Target, a polyketide cyclase from Mycobacterium: MILTADRQIAASPAAVWELLVDLDAWPKWGPTIRGARLDEPHTELGLHATGMVQTSLLVSAPFEVTEFDPGRSWAWKVAGVPATRHRVDPVGDGARVSMSVPWWAAPYLTVCSIAVRRIDAMLTGA

Starting binder, a nanobody (VHH) of 114 residues: QVQLQESGGGLVQAGGSLRLSCAASGSILSTNPVGWYRQAPGKQREFVAISNRDFSLYAGSVKGRFTISRDNAKNTVYLQMNSLEPEDTAVYYCNVVRGRREYWGQGTQVTVSA

Modelled complex:
């Protein structure tokens, strides 16, 4: 069972996508993220890319990208555990951003709800 | 009622630079997110850059070469384009979002010759 938080945004799907894949942007919309970096030789997010994410609660954790559909979606494992799936769909001239978690991570859905609202504010000023 | 006007496009050789301007009446550009988009013939419109008060965001293909900036006194947003490549050839549009409404300019042509 997968739980999803989503939001419709009056901005292009490409702008939403860039926020989702730019590691420097993650702390701006991800309330539990303090920073992130990719392991060499990776220079951008992509399938099987690995790196470290710094959480607001604790120390850094390793991650691996397990799904990557450019411009549409990506998902990852953090510390070996399946984590969020991030998705963008075109809706008219705008977009719908979605963040999904496994059912056993249900409390994290509130974090995802905050994240999609922050993405909207960053792109539309809402 | 909001009118946006792009300018600064033209023909330039590869490796050259151009600065695009997006001007509007009123203060809409100083108080709202402003974006630049481009569309090459036969292709979908592509995100280039967006600026809001707290950050600037760039498409990967232009990062490090393009810089967005604002002159709030003139209600104008600029896109400085350096190290231009033929692949940057397109009509460039500025865009502003206020509330749930999008406003677009008419576009300015940028052509980069080899």
């Amino acid at each position: 069972m997968i739980l999803t938080a989503d939001r419709q945004i009056a901005a292009s799907p490409a702008a939403v996508w860039e926020l989702l894949v730019d590691l420097d942007a993650w702390p701006k919309w991800g309330p539990t993220i303090r920073g992130a970096r990719l392991d060499e030789p990776h220079t951008e997010l992509g399938l099987h890319a690995t790196g470290m994410v710094q959480t607001s609660l604790l120390v850094s954790a390793p991650f691996e990208v397990t799904e990557f559909d450019p411009g549409r979606s990506w998902a990852w494992k953090v510390a070996g555990v399946p984590a969020t799936r991030h998705r963008v769909d075109p809706v008219g001239d705008g977009a719908r951003v979605s963040m999904s978690v496994p059912w056993w991570a249900a409390p994290y859905l509130t974090v995802c709800s905050i994240a999609v609202r922050r993405i909207d504010a960053m792109l539309t000023g809402a | 009622q909001v009118q946006l006007q792009e300018s600064g496009g033209g023909l330039v050789q590869a490796g050259g630079s151009l600065r695009l301007s997006c001007a509007a009446s009123g203060s809409i550009l100083s108080t709202n997110p402003v974006g630049w988009y481009r569309q090459a013939p036969g292709k979908q419109r592509e995100f280039v850059a967006i600026s809001n008060r707290d950050f600037s965001l760039y498409a990967g293909s232009v990062k490090g070469r393009f810089t967005i900036s604002r002159d709030n006194a003139k209600n104008t947003v600029y896109l400085q384009m350096n190290s231009l490549e033929p692949e940057d050839t397109a009509v460039y549009y500025c865009n502003v979002v206020r509330g749930r409404r999008e406003y677009w300019g008419q576009g300015t042509q940028v052509t980069v010759s080899a």

The site is largely helical. The binder's CDR2 sits at its middle, with I50 against target L123, F55 against target K28 and M122, and L57 against target E18 and L19, while N52 hydrogen bonds to the backbone of target M122. Binder P33 (CDR1) covers target L123 to G125, and binder V97 (CDR3) meets target T124. The framework also takes part: Y37 touches target S12, F47 lies across target A14, A15 and E18, and K63 forms a salt bridge with target D22.

Numbering runs sequentially along each chain and follows no antibody scheme. All structures and outcomes here come from computation, not experiment. Each round mutates the baseline, meaning the best design so far, and is compared with it.

## Round 1: N52→G/L57→F

With N52→G/L57→F in place, the binder is predicted to bind far worse. The variant has no reliable modelled position on the target, so its new contacts are unknown. Glycine removes the CDR2 side chain at the hydrogen bond to target M122, and phenylalanine may crowd target E18 and L19. Either could be responsible, and neither is kept.

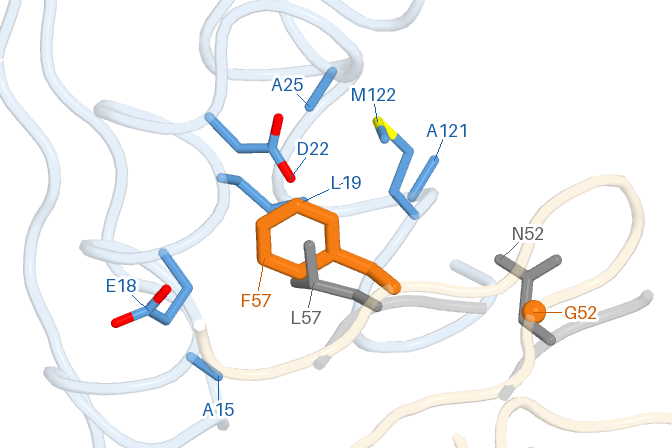
N52→G/L57→F near target E18, L19, D22, A121 and M122, with old side chains gray, new ones orange and target residues blue. Dashes in these pictures mark polar contacts in a single prediction; the description keeps to bonds found in a majority of the models.

## Round 2: I50→W/F55→L

Against the baseline, I50→W/F55→L likely loses on binding by a wide margin. Again no dependable complex emerges. Tryptophan may be too bulky for the space beside target L123, while leucine offers target K28 and M122 less surface than a ring does. The two CDR2 effects cannot be separated, and the baseline stands.

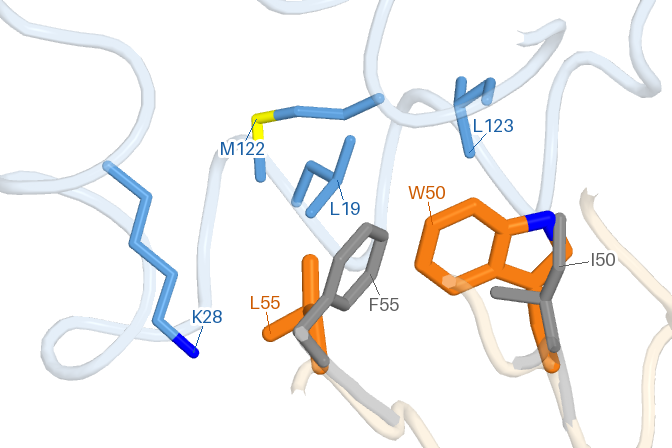
I50→W/F55→L with target L19, K28, M122 and L123.

## Round 3: F55→V/R100→F

The F55→V/R100→F variant is predicted to bind far less tightly than the baseline. Its placement is too uncertain to read contacts from. Valine may fall short of target K28 and M122, which binder F55 reaches. Binder R100, in CDR3, only grazes target A10 in this baseline, but its replacement may still contribute. Both mutations are dropped.

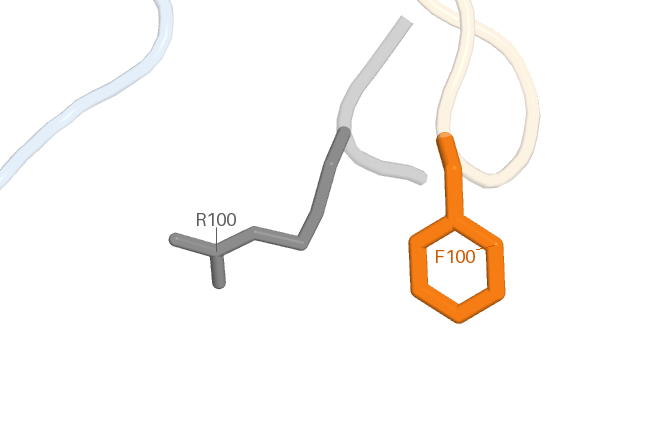
R100→F, with the variant laid onto the baseline pose and no target residue near enough to draw.

## Round 4: V97→I

Under V97→I, predicted binding is about the same. Valine and isoleucine both rest against target T124 from this CDR3 position. The extra methylene finds no new partner here, which may explain the tie. The baseline keeps valine.

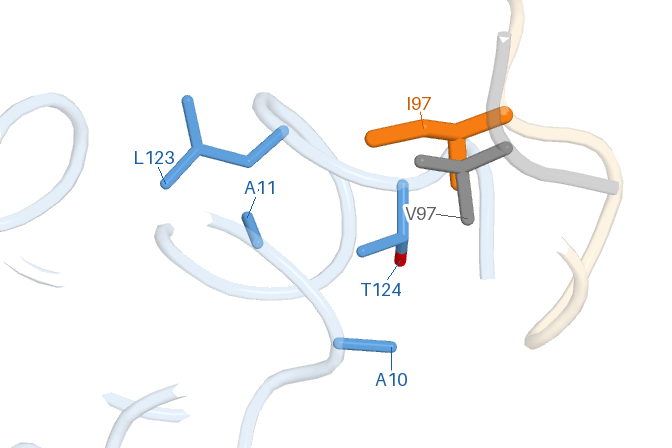
V97→I beside target A10, A11, L123 and T124.

## Round 5: E102→R

With E102→R in place, the binder is expected to bind about as well as before. The original CDR3 glutamate only brushes target A10 and A11. Arginine lies against target A10 and hydrogen bonds to the backbone of target D93, and binder N52 gains a bond to the backbone of target A121. These added contacts do not explain the tie, though ordering a long, charged side chain may offset them. The mutation is not kept.

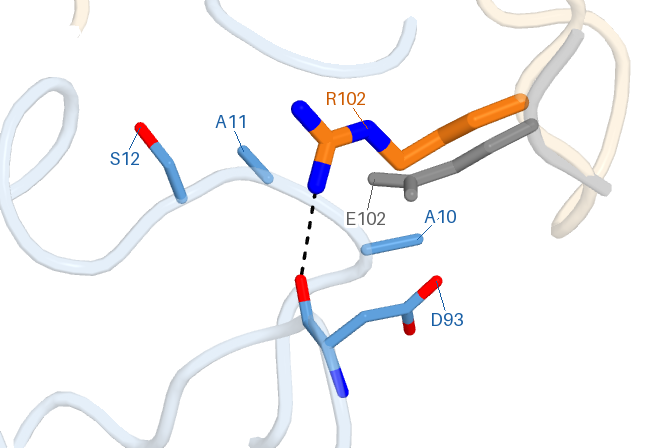
E102→R with target A10, A11, S12 and D93.

## Round 6: P33→V

Against the baseline, P33→V likely ties on binding. Proline in CDR1 touches target L123, T124 and G125, whereas valine retains only L123, and binder I50 loses its own contact with that leucine. The thinner packing carries no clear penalty, which suggests some tolerance at this edge of the site. Proline stays.

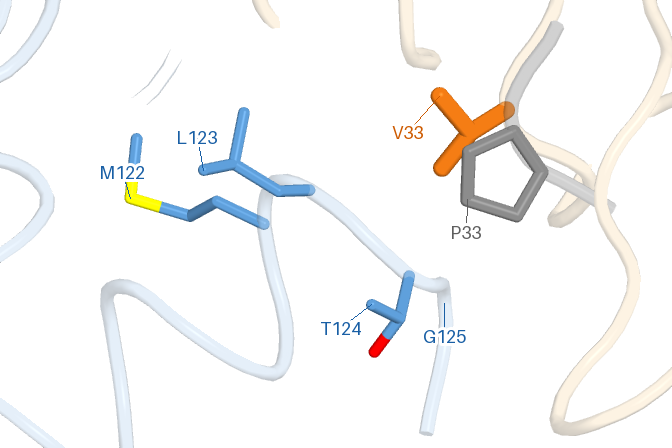
P33→V alongside target M122, L123, T124 and G125.

## Round 7: E102→Q

The modelled complex with the E102→Q variant is far tighter than the baseline complex. Where glutamate hardly meets the target, glutamine settles against target A10 and A11 and hydrogen bonds to the backbone of target D93. Binder N52 adds a bond to the backbone of target A121, while binder P33 lets go of target G125.

Arginine makes the same hydrogen bonds without a gain, so those alone are an incomplete explanation. A neutral amide probably suits this spot because it can donate a hydrogen bond and lie against the alanines without burying a charge. E102→Q enters the baseline.

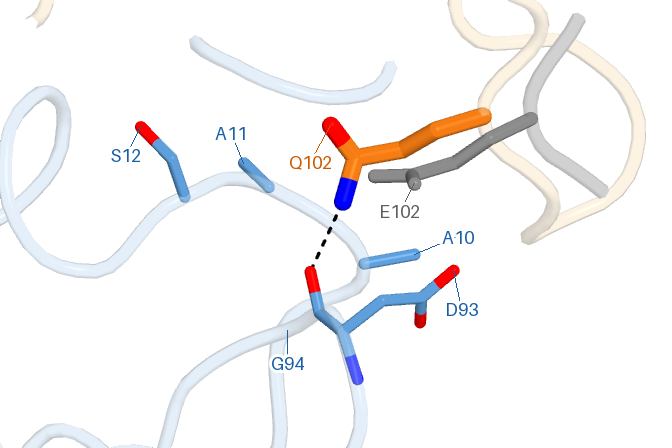
E102→Q with target A10, A11, S12, D93 and G94.

## Round 8: L57→A

Under L57→A, computed binding is far worse. Leucine in CDR2 leans on target E18 and L19, but alanine keeps only a faint touch on the latter. A methyl group appears too short to cover this helical surface, so leucine remains.

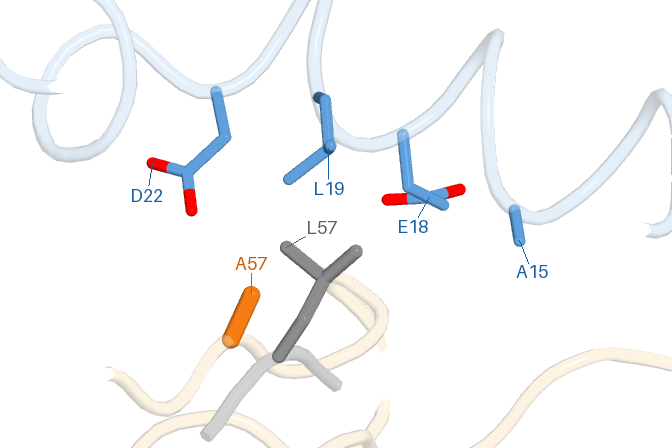
L57→A facing target A15, E18, L19 and D22.

## Round 9: V97→I/R98→A

With V97→I/R98→A in place, the binder is predicted to bind better. Isoleucine keeps the contact with target T124 and now also reaches target A11. Neither arginine nor alanine at binder position 98 makes a lasting contact.

V97→I alone ties in round 4, but that baseline lacks Q102. The gain could therefore come from isoleucine in its new setting, from an effect of alanine on the shape of CDR3, or from both. The pair joins E102→Q in the baseline.

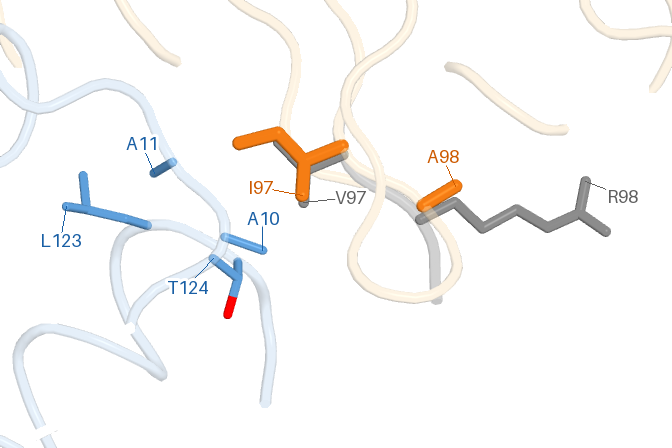
V97→I/R98→A with target A10, A11, L123 and T124.

## Round 10: R100→F

Against the baseline, R100→F is expected to lose heavily on binding. In the current baseline, binder R100 hydrogen bonds to the backbone of target Q8 and forms a salt bridge with target D120. A phenyl ring can do neither, and it merely skims target A10 and A126. Losing these polar contacts with little packing in return probably accounts for the drop. Arginine stays.

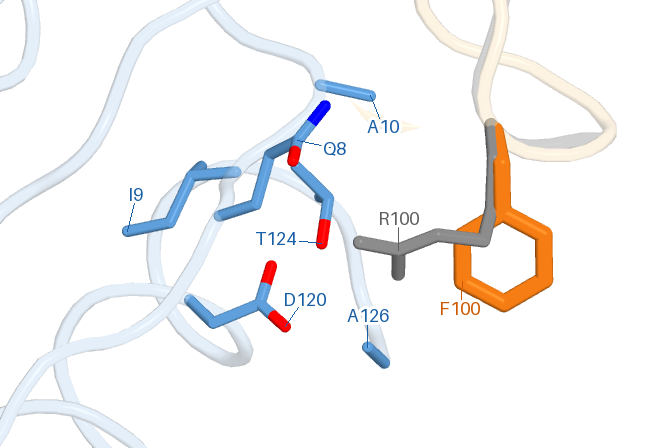
R100→F among target Q8, A10, D120 and A126.

## Round 11: R100→H

The R100→H variant is predicted to bind less tightly than the baseline. The links to target Q8 and D120 disappear again, leaving a marginal contact with target A10. Histidine is polar, which may be why it costs less than phenylalanine, but it is shorter than arginine and mostly uncharged. It is not adopted.

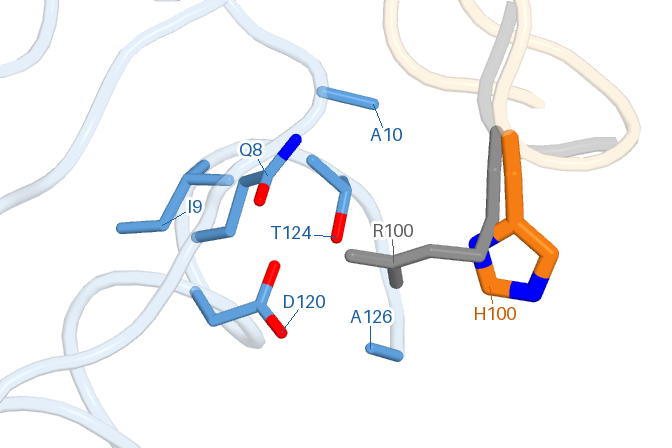
R100→H near target Q8, I9, A10 and D120.

## Round 12: F55→W/R100→Y

Under F55→W/R100→Y, predicted binding is far worse, and the variant cannot be placed with confidence. In the baseline, binder F55 nestles against target L19, K28 and M122, where a larger ring may not fit. Tyrosine also lacks the charge that pairs binder R100 with target D120. Since other replacements of R100 are harmful alone, this round says little about tryptophan itself. Neither mutation is kept.

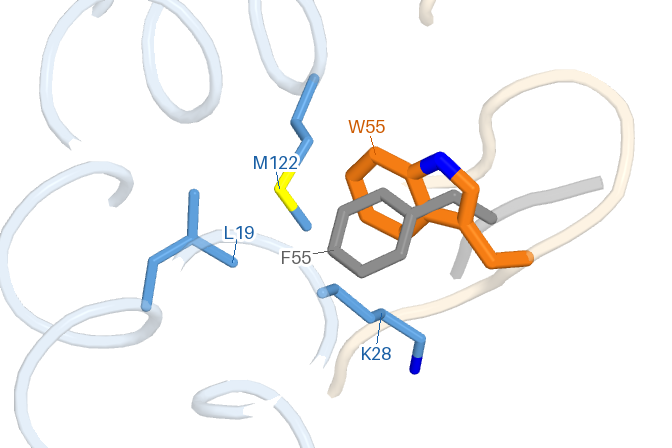
F55→W with target L19, K28 and M122.

## Round 13: I97→T

With I97→T in place, the binder is expected to bind much worse. Threonine still meets target T124 but no longer reaches target A11. Its CDR3 neighbours suffer too: R100 loses its salt bridge with target D120, and Q102 comes off target A11. Binder P33 regains target G125, evidently without compensating. The smaller, more polar side chain seems to support the loop less well, and isoleucine remains.

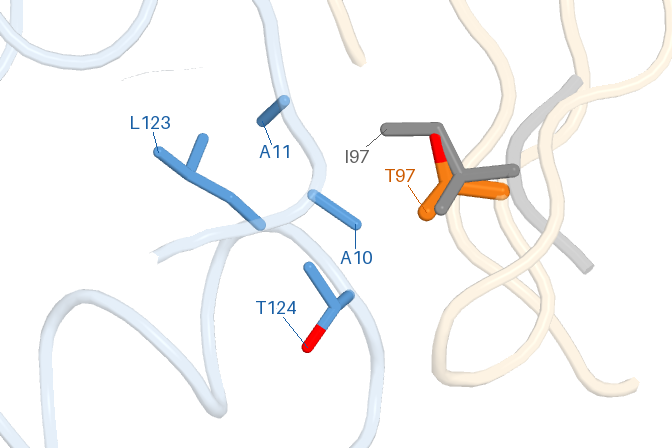
I97→T beside target A10, A11, L123 and T124.

## Round 14: I50→P

Against the baseline, I50→P likely loses a great deal of binding. Isoleucine makes a hydrophobic contact with target L123, while the proline variant yields no trustworthy arrangement of the complex. Proline restricts the backbone and lacks an amide hydrogen, so it may distort the start of CDR2. The mutation is discarded.

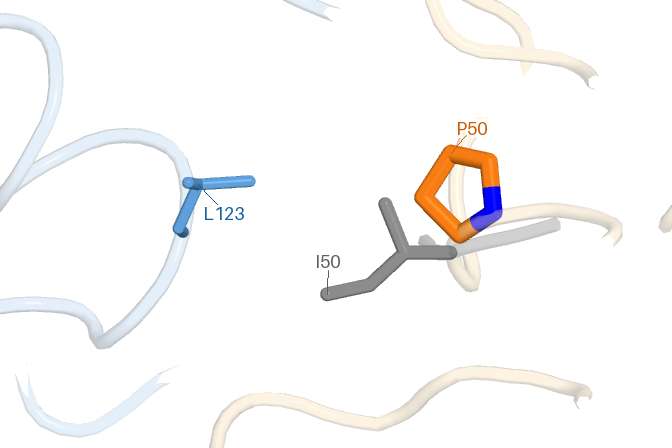
I50→P near target L123, with the variant superimposed on the baseline pose.

## Round 15: I97→V/Q102→S

The modelled complex with the I97→V/Q102→S variant is far weaker than the baseline complex. Valine holds on to target T124 but gives up target A11. Serine makes no stable contact, losing both glutamine's packing against target A11 and its bond to the backbone of target D93. Both shorter side chains withdraw from the same target loop, and their shares of the loss are unresolved. The baseline is unchanged.

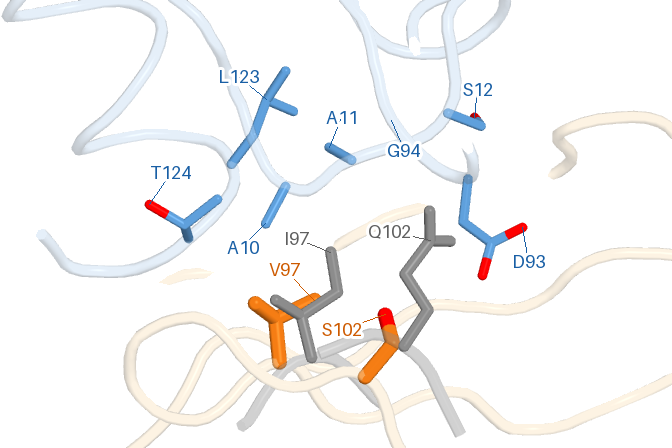
I97→V/Q102→S with target A10, A11, D93 and T124.

## Round 16: S56→I

Under S56→I, predicted binding is better. Neither serine nor isoleucine at this CDR2 position touches the target consistently, so the contacts do not explain the gain. An indirect effect on the neighbouring binder residues F55 and L57 is possible but unproven. S56→I is carried into the baseline.

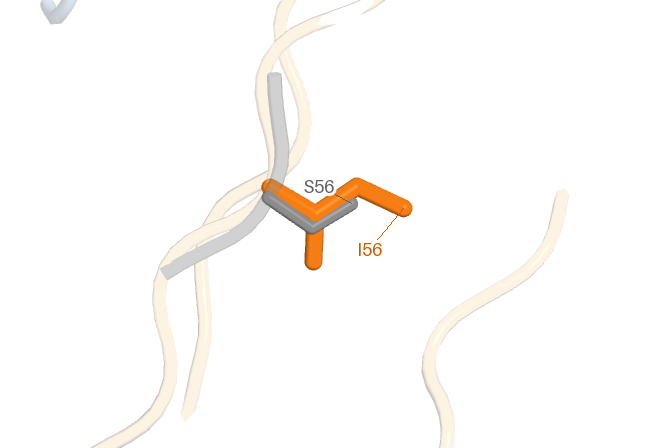
S56→I, with no target residue close enough to show.

## Round 17: I97→Y

With I97→Y in place, the binder is predicted to bind far worse. Tyrosine keeps target T124 and exchanges target A11 for A10, packing against it and bonding to its backbone. Elsewhere, binder P33 gains target G125, binder L57 gains target A15, and binder K63 forms a salt bridge with target E18.

However, binder Y37 loses its hydrogen bond and packing with target S12, and binder I50 separates from target L123. Such widespread changes suggest that the large ring shifts the whole nanobody into a poorer fit despite the new contacts. Isoleucine stays.

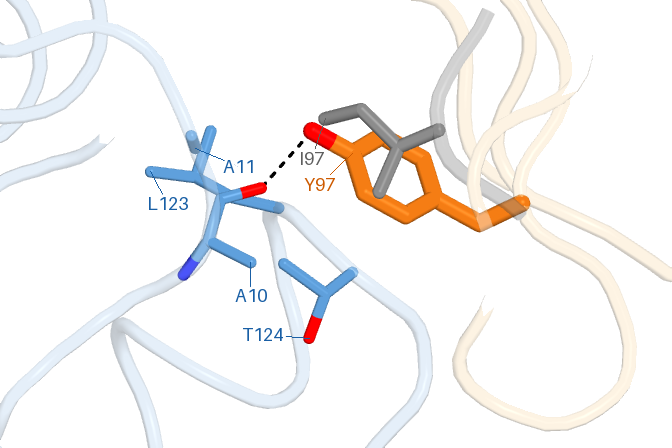
I97→Y with target A10, A11, L123 and T124.

## Final design

The best design is the round 16 baseline, S56→I/V97→I/R98→A/E102→Q. It is predicted to bind far better than the starting nanobody, and its interface is modelled with confidence.

Final sequence: QVQLQESGGGLVQAGGSLRLSCAASGSILSTNPVGWYRQAPGKQREFVAISNRDFILYAGSVKGRFTISRDNAKNTVYLQMNSLEPEDTAVYYCNVIAGRRQYWGQGTQVTVSA

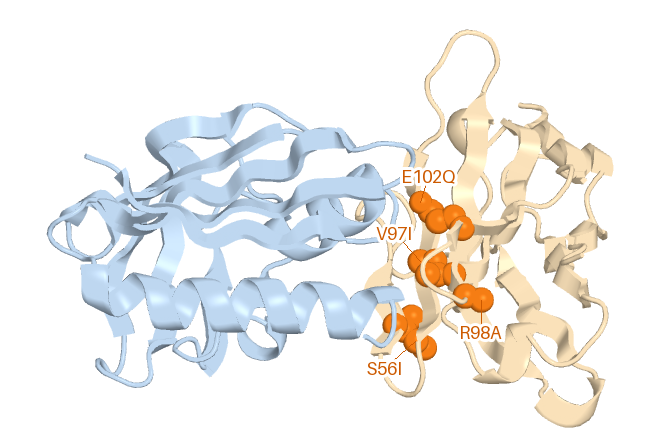
The whole final complex, with the target pale blue, the binder pale orange and the side chains that differ from the start as orange spheres.

## What the target wants

The predictions favor substantial hydrophobic side chains over the target's helices. Binder F47 covers target A14, A15 and E18, and binder I50 meets target L123. Binder F55 lies against target L19, K28 and M122, and binder L57 against target E18, L19 and D22. Polar contacts surround this patch: binder N52 with the backbone of target A121 and M122, binder Y37 with target S12, the backbone of binder G60 with target E18, and binder K63 with target D22. The framework positions are never mutated, so their importance rests on modelled contacts alone.

In CDR3, the predictions favor a medium-sized aliphatic residue at 97, with isoleucine spanning target A11 and T124. At 102 they favor a neutral hydrogen bond donor long enough to reach the backbone of target D93. Arginine is preferred at binder position 100, although its links to target Q8 and D120 are not among the final model's steady contacts. Binder I56 is worth keeping, as is A98 in combination with I97, though neither has a clear contact role. Binder position 33 tolerates valine.

The changes to avoid, on these predictions, are trimming binder L57 to alanine, proline at 50, threonine or tyrosine at 97, and aromatic rings at 100. Every variant altering binder N52 or F55 also fares badly, but always with a second mutation present, so keeping those two is a precaution rather than a demonstrated requirement.